Mutations in an antibody Fv modelled against a UPF0033 domain-containing protein

The target, whose residues carry no prefix, was a UPF0033 domain-containing protein from an unclassified Asticcacaulis: MKPILSTTDLTPPGEFTVVDARGHRCPVPTLILRRHMEAAQAGQGVILYANDPMAQIDVPHFCNQNNFVLVSSEAKDEMWIFTVARAMG

The starting Fv and first reference, numbered sequentially along its heavy (H:) and light (L:) chains, was: VH: QVQLVQSGAEVKKPGSSVKVSCKASGYTFTDYLINWVRQAPGQGLEWMGEILPLFDTTYYNEKFKAKATITADKSTSTAYMELSSLRSEDTAVYYCARPLDYYITAMAYWGQGTTVTVSS VL: DIQMTQSPSSLSASVGDRVTITCRASQDIDDFLNWYQQKPGKAPKLLIYYASSLQSGVPSRFSGSGSGTDFTFTISSLQPEDIATYFCQQSYSLSQTFGGGTKVEIK

The two are predicted to dock like this:
Amino acid sequence: MKPILSTTDLTPPGEFTVVDARGHRCPVPTLILRRHMEAAQAGQGVILYANDPMAQIDVPHFCNQNNFVLVSSEAKDEMWIFTVARAMG
Amino acid sequence: QVQLVQSGAEVKKPGSSVKVSCKASGYTFTDYLINWVRQAPGQGLEWMGEILPLFDTTYYNEKFKAKATITADKSTSTAYMELSSLRSEDTAVYYCARPLDYYITAMAYWGQGTTVTVSS
Amino acid sequence: DIQMTQSPSSLSASVGDRVTITCRASQDIDDFLNWYQQKPGKAPKLLIYYASSLQSGVPSRFSGSGSGTDFTFTISSLQPEDIATYFCQQSYSLSQTFGGGTKVEIK
């Protein structure tokens, strides 16, 4: 089953790259996330799939440390789907 | 000081179950994984699975998914592993272990091990 | 699962000798490889994490190197207290795996 994208009610045009980091152990999912966020422009971001239990701590912490917006965090089918965006401006 | 103290040795008959405990101290129990590792007599190490107590989320080595149930009690800072339908090949030393840090998952802190012997 | 092939399975060396143990992963694991020491009747002890980082309190005669699939663990000058079995372990994938171990003895 494909994940359902969840975003905030903020609707500026933005592109989100889907990145599958399942099967990887911390810190690999956040390293992959970092690489993609480095290419993102304001309002753009990443939808990250992860199934490492530590991702529930690592991804929010990574967002806080880098001033990225954690738009949403969903649990689905033994995985987590994190939507992460660069701040507008 | 991070410390993991495990329950004592068990001698069990085939078909029974056993629950091994791992009591943690010296750190914020909920925020770190607890790993379970087994070592059969004269054999190497096998990772069995883990739990993140904060969210009660587990991940198992597929080999042990039907054998082991990993849980945690946040109020006592204690992780547990229950082994069901014991067989002689389940005879082993079972260790709990904690990663070095959030971002360094190498297992730096180990319990003393719990010997489980399954014999008729 | 990622297979970790460790060699040799055992070795004997004299005090002061340089000891080398290798570990090969069945796929690229970057540098997410750890080394442990285990003495009889004791829990494993972490020596090196992420291929080459020395754990606090571990003597500098222990070192590690490598990335990708081929990794090396070295004891620069073997001491009597280094009699143990040494294990490599990958922590790249969610399902972690250990090498088969290398028993190190003094001649």

All structures and effects on binding are estimates from structure prediction, and none was measured.

Introducing L:F32W + L:S93T gave much looser predicted binding. In the reference, L:F32 rested against P27 and V28, and L:S93 shared a backbone hydrogen bond with R25. The mutant could not be placed reliably, so its contacts were unknown. A larger ring or an added methyl branch may have crowded this part of the interface.

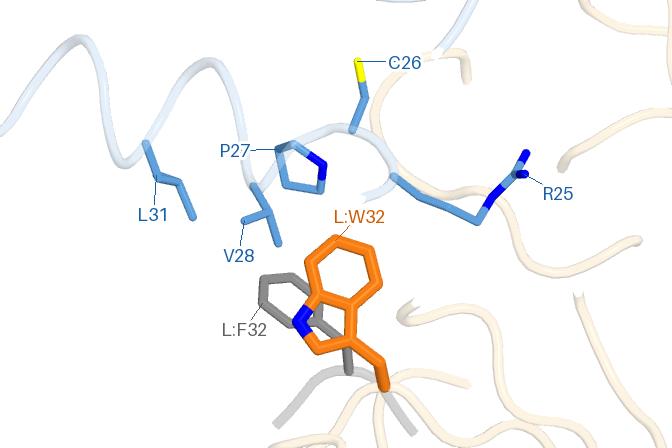
L:F32W near R25, C26, P27, V28 and L31, with the old side chain gray, the new one orange and the target's residues blue. Throughout, dashed lines are the polar contacts of just the one model drawn; the text follows the consensus of the predictions, so the two can differ.

With L:F32L + L:S91Y, predicted binding suffered greatly, and no dependable complex emerged. Leucine removed the flat ring that had covered P27 and V28, while tyrosine added bulk where L:S91 had only grazed R25. Lost packing and crowding near the arginine were both plausible causes.

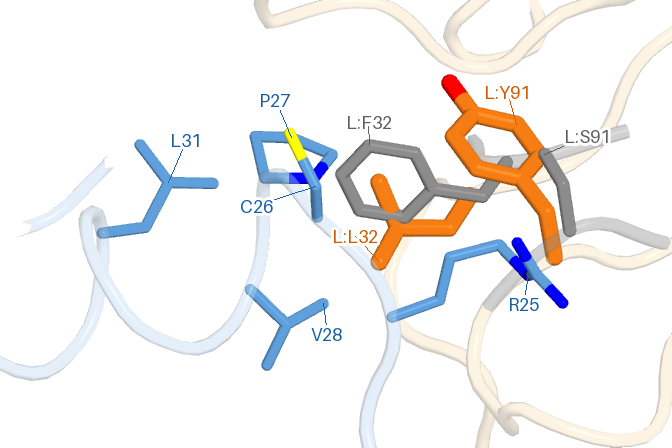
L:F32L + L:S91Y beside target residues R25, C26, P27, V28 and L31.

The H:Y59H + L:Y50I + L:Y92Q mutant was expected to bind far less tightly than the reference. H:Y59 had lain against P53, L:Y50 had brushed C26 and P27, and L:Y92 had contacted H24 and V28 while its backbone hydrogen-bonded to that of R25. The mutant's placement was uncertain, but more polar side chains at H:59 and L:92 may have suited those largely nonpolar contacts poorly.

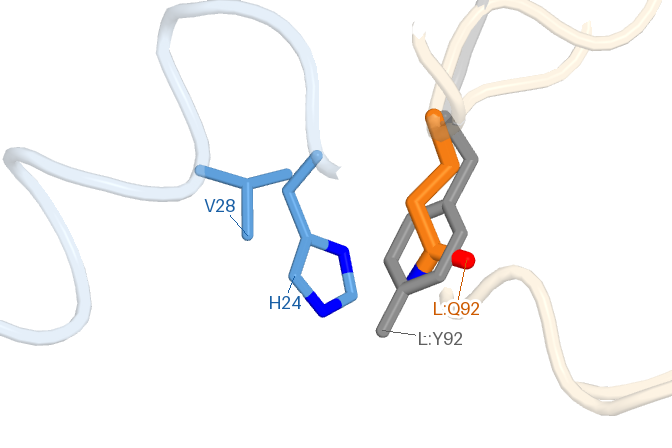
L:Y92Q with target residues H24 and V28.

The modelled effect of H:F55Y + L:L94N on target engagement was a large reduction, with no trustworthy binding geometry. H:F55 had leaned on Q56. L:L94 had nestled among G23, H24, R25, N51 and D52, with backbone hydrogen bonds to G23 and R25. Putting a small polar amide at so enclosed a position seemed more disruptive than adding a hydroxyl to H:F55, although the two were not separated.

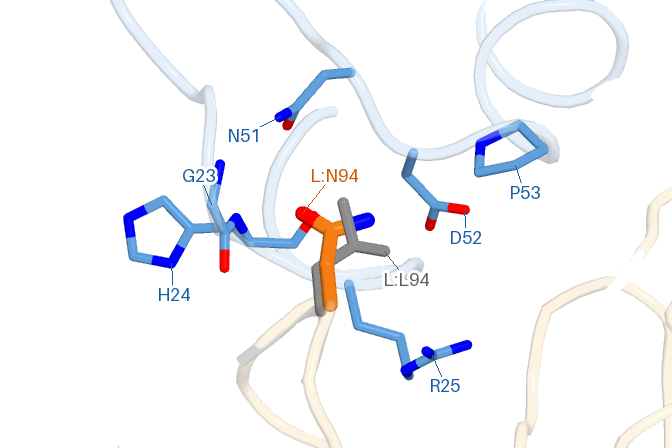
L:L94N, laid onto the reference pose, among G23, H24, R25, N51, D52 and P53.

When H:T58S + H:Y59F was introduced, predicted binding held about steady. Serine at H:58 skimmed P53 as threonine had, and phenylalanine at H:59 kept the ring contact with that proline. Elsewhere, H:T105 lost its contact with C26. The H:T58 methyl and H:Y59 hydroxyl appeared dispensable, but the reference was retained.

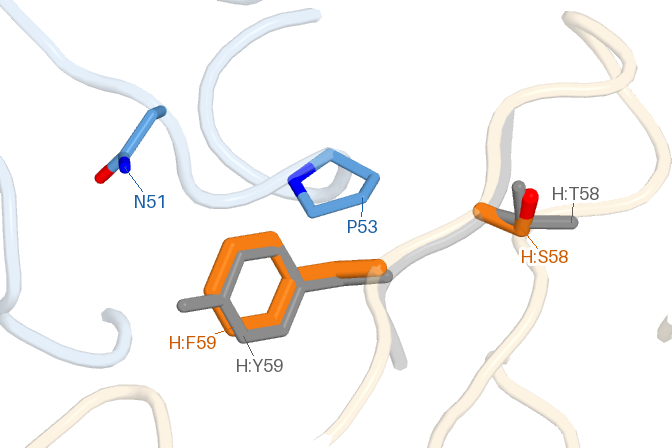
H:T58S + H:Y59F next to target residues N51 and P53.

For H:L33T + H:T105I + L:Y92L, predicted binding improved, and this mutant became the reference. H:T33 still met M54 despite being smaller. H:I105 kept the contacts with R25 and C26 and also reached M54, which suggested that a nonpolar side chain suited the space between these residues. L:L92 kept H24 and the backbone bond to R25 but gave up V28.

The surrounding contacts also shifted. H:Y32 gained M54, H:E50 gained P53 and H:Y102 gained D58, whereas H:L52 lost M54, H:L54 drew away from I57, and H:Y103 lost its hydrogen bond to H61. The improvement could not be assigned to any one mutation.

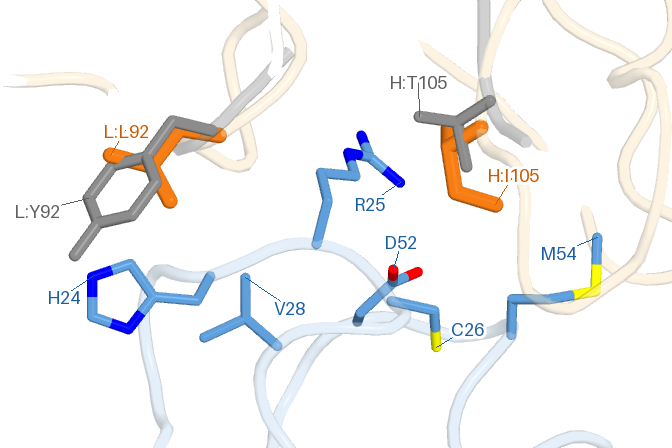
H:T105I + L:Y92L with target residues H24, R25, C26, V28, D52 and M54.

The H:L52I + H:I105F + L:F32L mutant was predicted to bind much more weakly than the reference. H:I52 kept P53 and I57 but exchanged Q56 for M54. H:F105 retained only R25, and L:L32 lost P27 and scarcely reached V28. H:Y32 also left M54, although H:Y102 gained a hydrogen bond to H61. Thinner coverage of the target's C26 to V28 stretch was a likely contributor, consistent with the earlier mutant containing L:F32L.

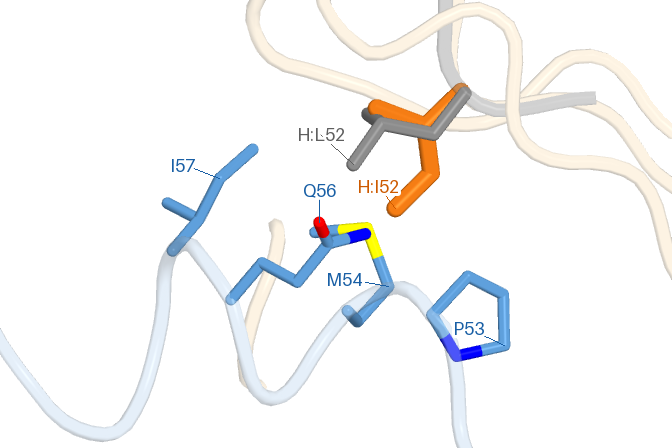
H:L52I beside target residues P53, M54, Q56 and I57.

Computed engagement with H:L54V + H:I105F + L:Q96K fell far below that of the reference, and the complex was poorly defined. H:L54 had been only marginally in contact with I57, whereas both H:I105 and L:Q96 had lain against R25. Lysine at L:96 would put a positive charge beside that arginine, making repulsion a reasonable, though unisolated, explanation.

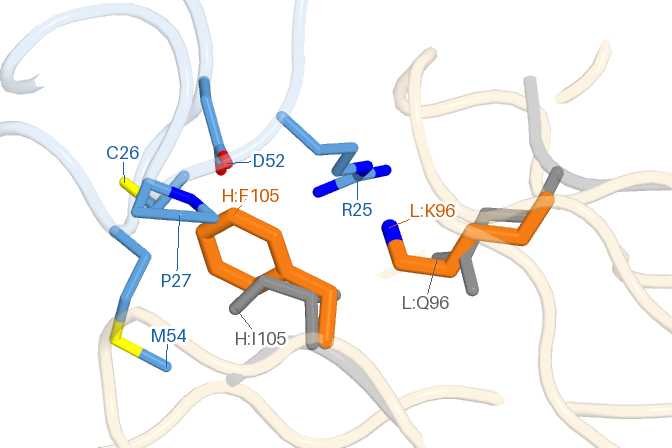
H:I105F + L:Q96K, superposed on the reference pose, near R25, C26, P27, D52 and M54.

Introducing H:Y103L + H:I105F left predicted binding essentially unchanged, and the reference was kept. H:L103, like the tyrosine, made only glancing contact with C26, P27 and D58. H:F105 again held R25 while losing C26 and M54. Contacts of H:Y32 with M54, L:Y50 with P27 and L:L92 with H24 disappeared, but H:L52 regained M54, H:L54 regained I57 and H:Y102 hydrogen-bonded to H61. These changes apparently balanced, suggesting that H:I105F alone did not explain the two preceding losses.

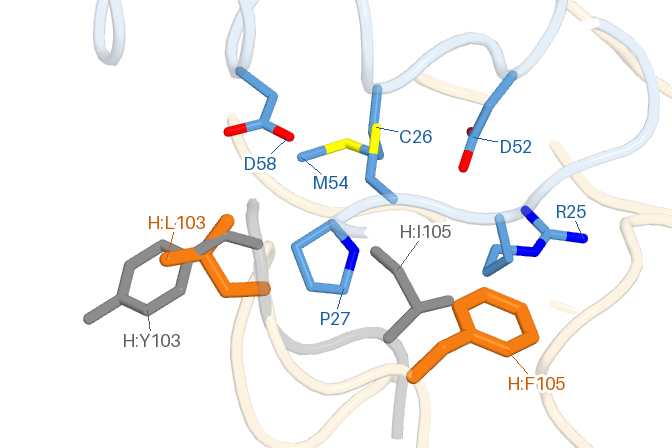
H:Y103L + H:I105F with target residues R25, C26, P27, D52, M54 and D58.

In the case of H:I105L + L:S93T, modelled binding deteriorated sharply, and no reliable arrangement was found. H:I105 had spanned R25, C26 and M54, while L:S93 now lay only lightly against G23 and R25. The old contacts did not explain so large an effect from such conservative changes. L:S93T had now appeared in two much weaker mutants, raising the possibility that branching there disturbed the loop between L:92 and L:94.

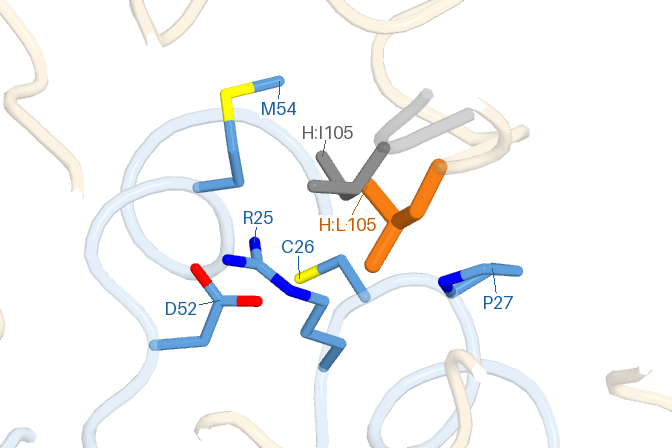
H:I105L near target residues R25, C26, P27, D52 and M54.

The H:L52F + L:F32I + L:S93W mutant was expected to hold the target far less tightly than the reference. H:L52 had fitted against P53, Q56 and I57, and L:F32 against P27 and V28. The mutations enlarged the former, removed the ring of the latter and replaced the small L:S93 with tryptophan. Any of these could have spoiled the fit, and the prediction was too uncertain to show new contacts.

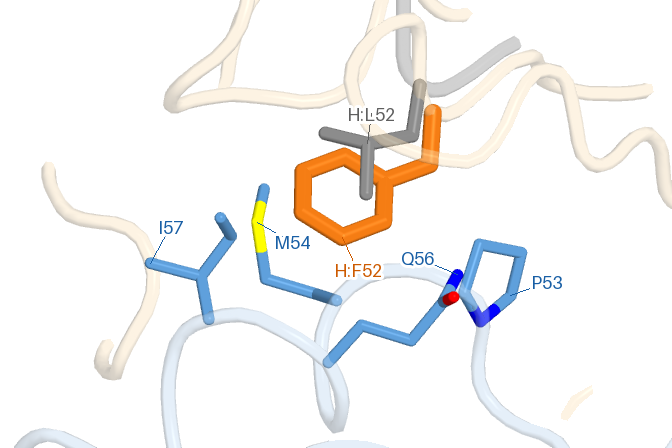
H:L52F, overlaid on the reference pose, against P53, M54, Q56 and I57.

The predicted effect of H:Y102D + L:L92R + L:L94R was greatly reduced engagement, without a credible docked structure. H:Y102 had covered M54, I57, D58 and H61, and aspartate would both shrink that surface and bring a negative charge near D58. The arginines replaced leucines whose backbones bonded to R25, so they probably added bulk and like charge around it.

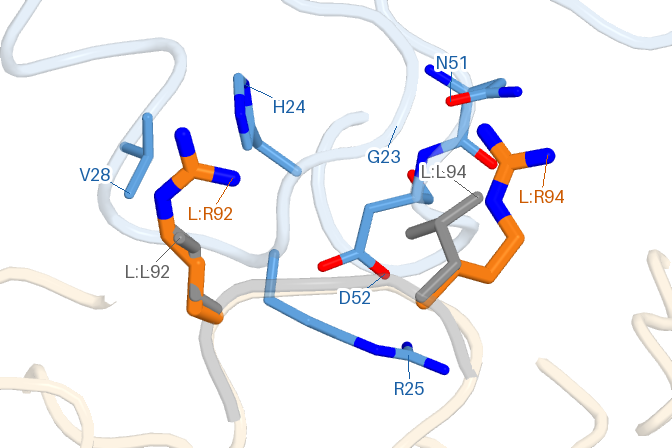
L:L92R + L:L94R, placed on the reference pose, with G23, H24, R25, V28, N51 and D52.

When H:F55S + L:L92F was introduced, predicted binding tightened, and the mutant was carried forward as the reference. H:S55 formed a hydrogen bond with Q56, replacing the packing of a nonpolar ring against this polar residue. L:F92 recovered the V28 contact while keeping H24 and the backbone bond to R25. H:D31 also came into contact with I57. Both mutations made chemical sense, but their contributions were not separated.

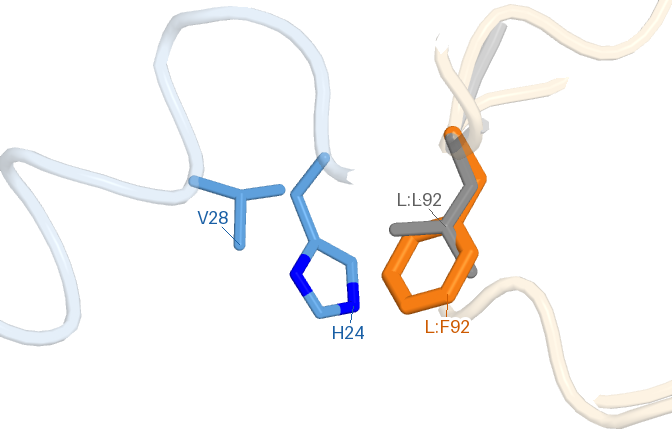
L:L92F beside target residues H24 and V28.

With H:T57F + H:Y102S + L:F92Y, predicted binding suffered badly. H:F57 kept P53 and reached E78, M79 and W80, but lost the threonine's hydrogen bond to Q56. H:S102 still touched M54 and I57 but lost D58, H61 and the hydrogen bond the tyrosine had made to Q65. L:Y92 kept H24 and the backbone bond to R25 but lost V28. H:D31 also left I57, and L:Y50 lost a hydrogen bond to the C26 backbone. The new peripheral packing apparently did not compensate for these losses.

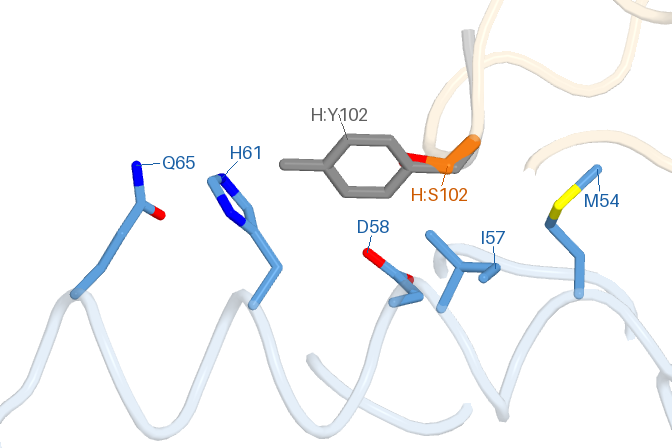
H:Y102S with target residues M54, I57, D58, H61 and Q65.

The H:L52F + L:S91R mutant was computed to bind much less tightly than the reference, and its position on the target was unresolved. As before, phenylalanine may have been too large for the space H:L52 filled against P53, Q56 and I57. L:S91 had sat at the edge of R25, where a second arginine risked crowding and repulsion.

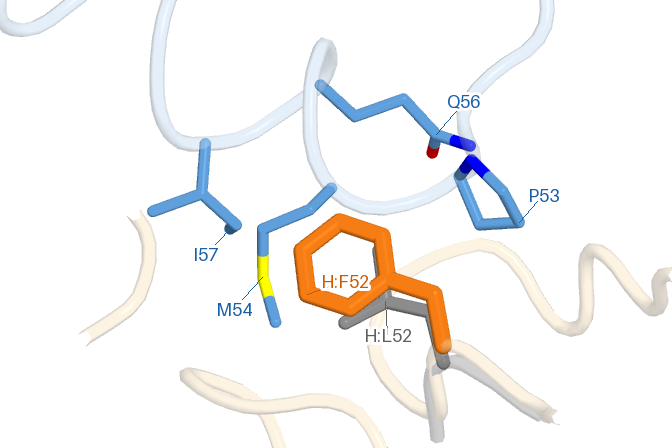
H:L52F, set onto the reference pose, near P53, M54, Q56 and I57.

Modelled engagement with H:T33R + H:Y102R + L:F92H was far lower than with the reference, and no convincing complex formed. Arginine replaced the compact H:T33 beside M54, as well as the H:Y102 ring that had stretched from M54 to Q65. Histidine offered a more polar surface to H24 and V28 than L:F92 had. Any attraction between H:R102 and D58 was presumably outweighed by poorer packing.

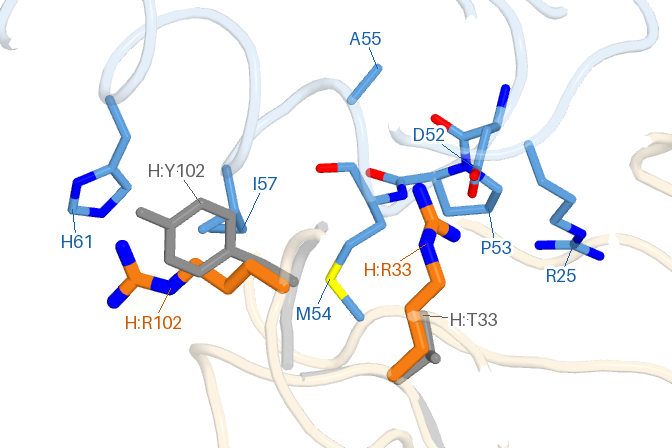
H:T33R + H:Y102R, mapped onto the reference pose, near R25, D52, P53, M54, I57 and H61.

The best design carried H:L33T + H:F55S + H:T105I + L:Y92F. It was predicted to bind far better than the starting Fv, with moderate confidence in its interface. Its sequence was: VH: QVQLVQSGAEVKKPGSSVKVSCKASGYTFTDYTINWVRQAPGQGLEWMGEILPLSDTTYYNEKFKAKATITADKSTSTAYMELSSLRSEDTAVYYCARPLDYYIIAMAYWGQGTTVTVSS VL: DIQMTQSPSSLSASVGDRVTITCRASQDIDDFLNWYQQKPGKAPKLLIYYASSLQSGVPSRFSGSGSGTDFTFTISSLQPEDIATYFCQQSFSLSQTFGGGTKVEIK

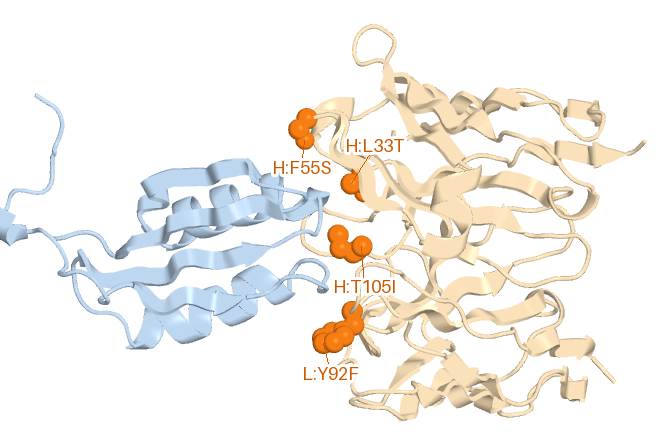
The whole final complex, with the target pale blue, the binder pale orange and the side chains that differ from the start as orange spheres.

Overall, the predictions favored a close fit to two target segments, with the caveat that every mutant combined several changes. Along G23 to V28, they favored a salt bridge from H:E50 to R25, neutral L:Q96 beside that arginine, and backbone hydrogen bonds from L:92 and L:94. The preferred side chains were leucine at L:94, phenylalanine at L:32 and L:92 to cover P27 and V28, and small serines at L:91 and L:93.

From P53 to Q65, they favored compact H:T33 and nonpolar H:I105 around M54, leucine at H:52, and tyrosine or phenylalanine at H:59 against P53. Small hydroxyl side chains at H:55 and H:57 suited Q56, and tyrosine at H:102 covered the helix from M54 to Q65. H:58, H:103 and H:105 tolerated some change. The predictions disfavored mutants that placed positive charge near R25, enlarged H:52, L:91 or L:93, or replaced L:F32, L:L94 or H:Y102.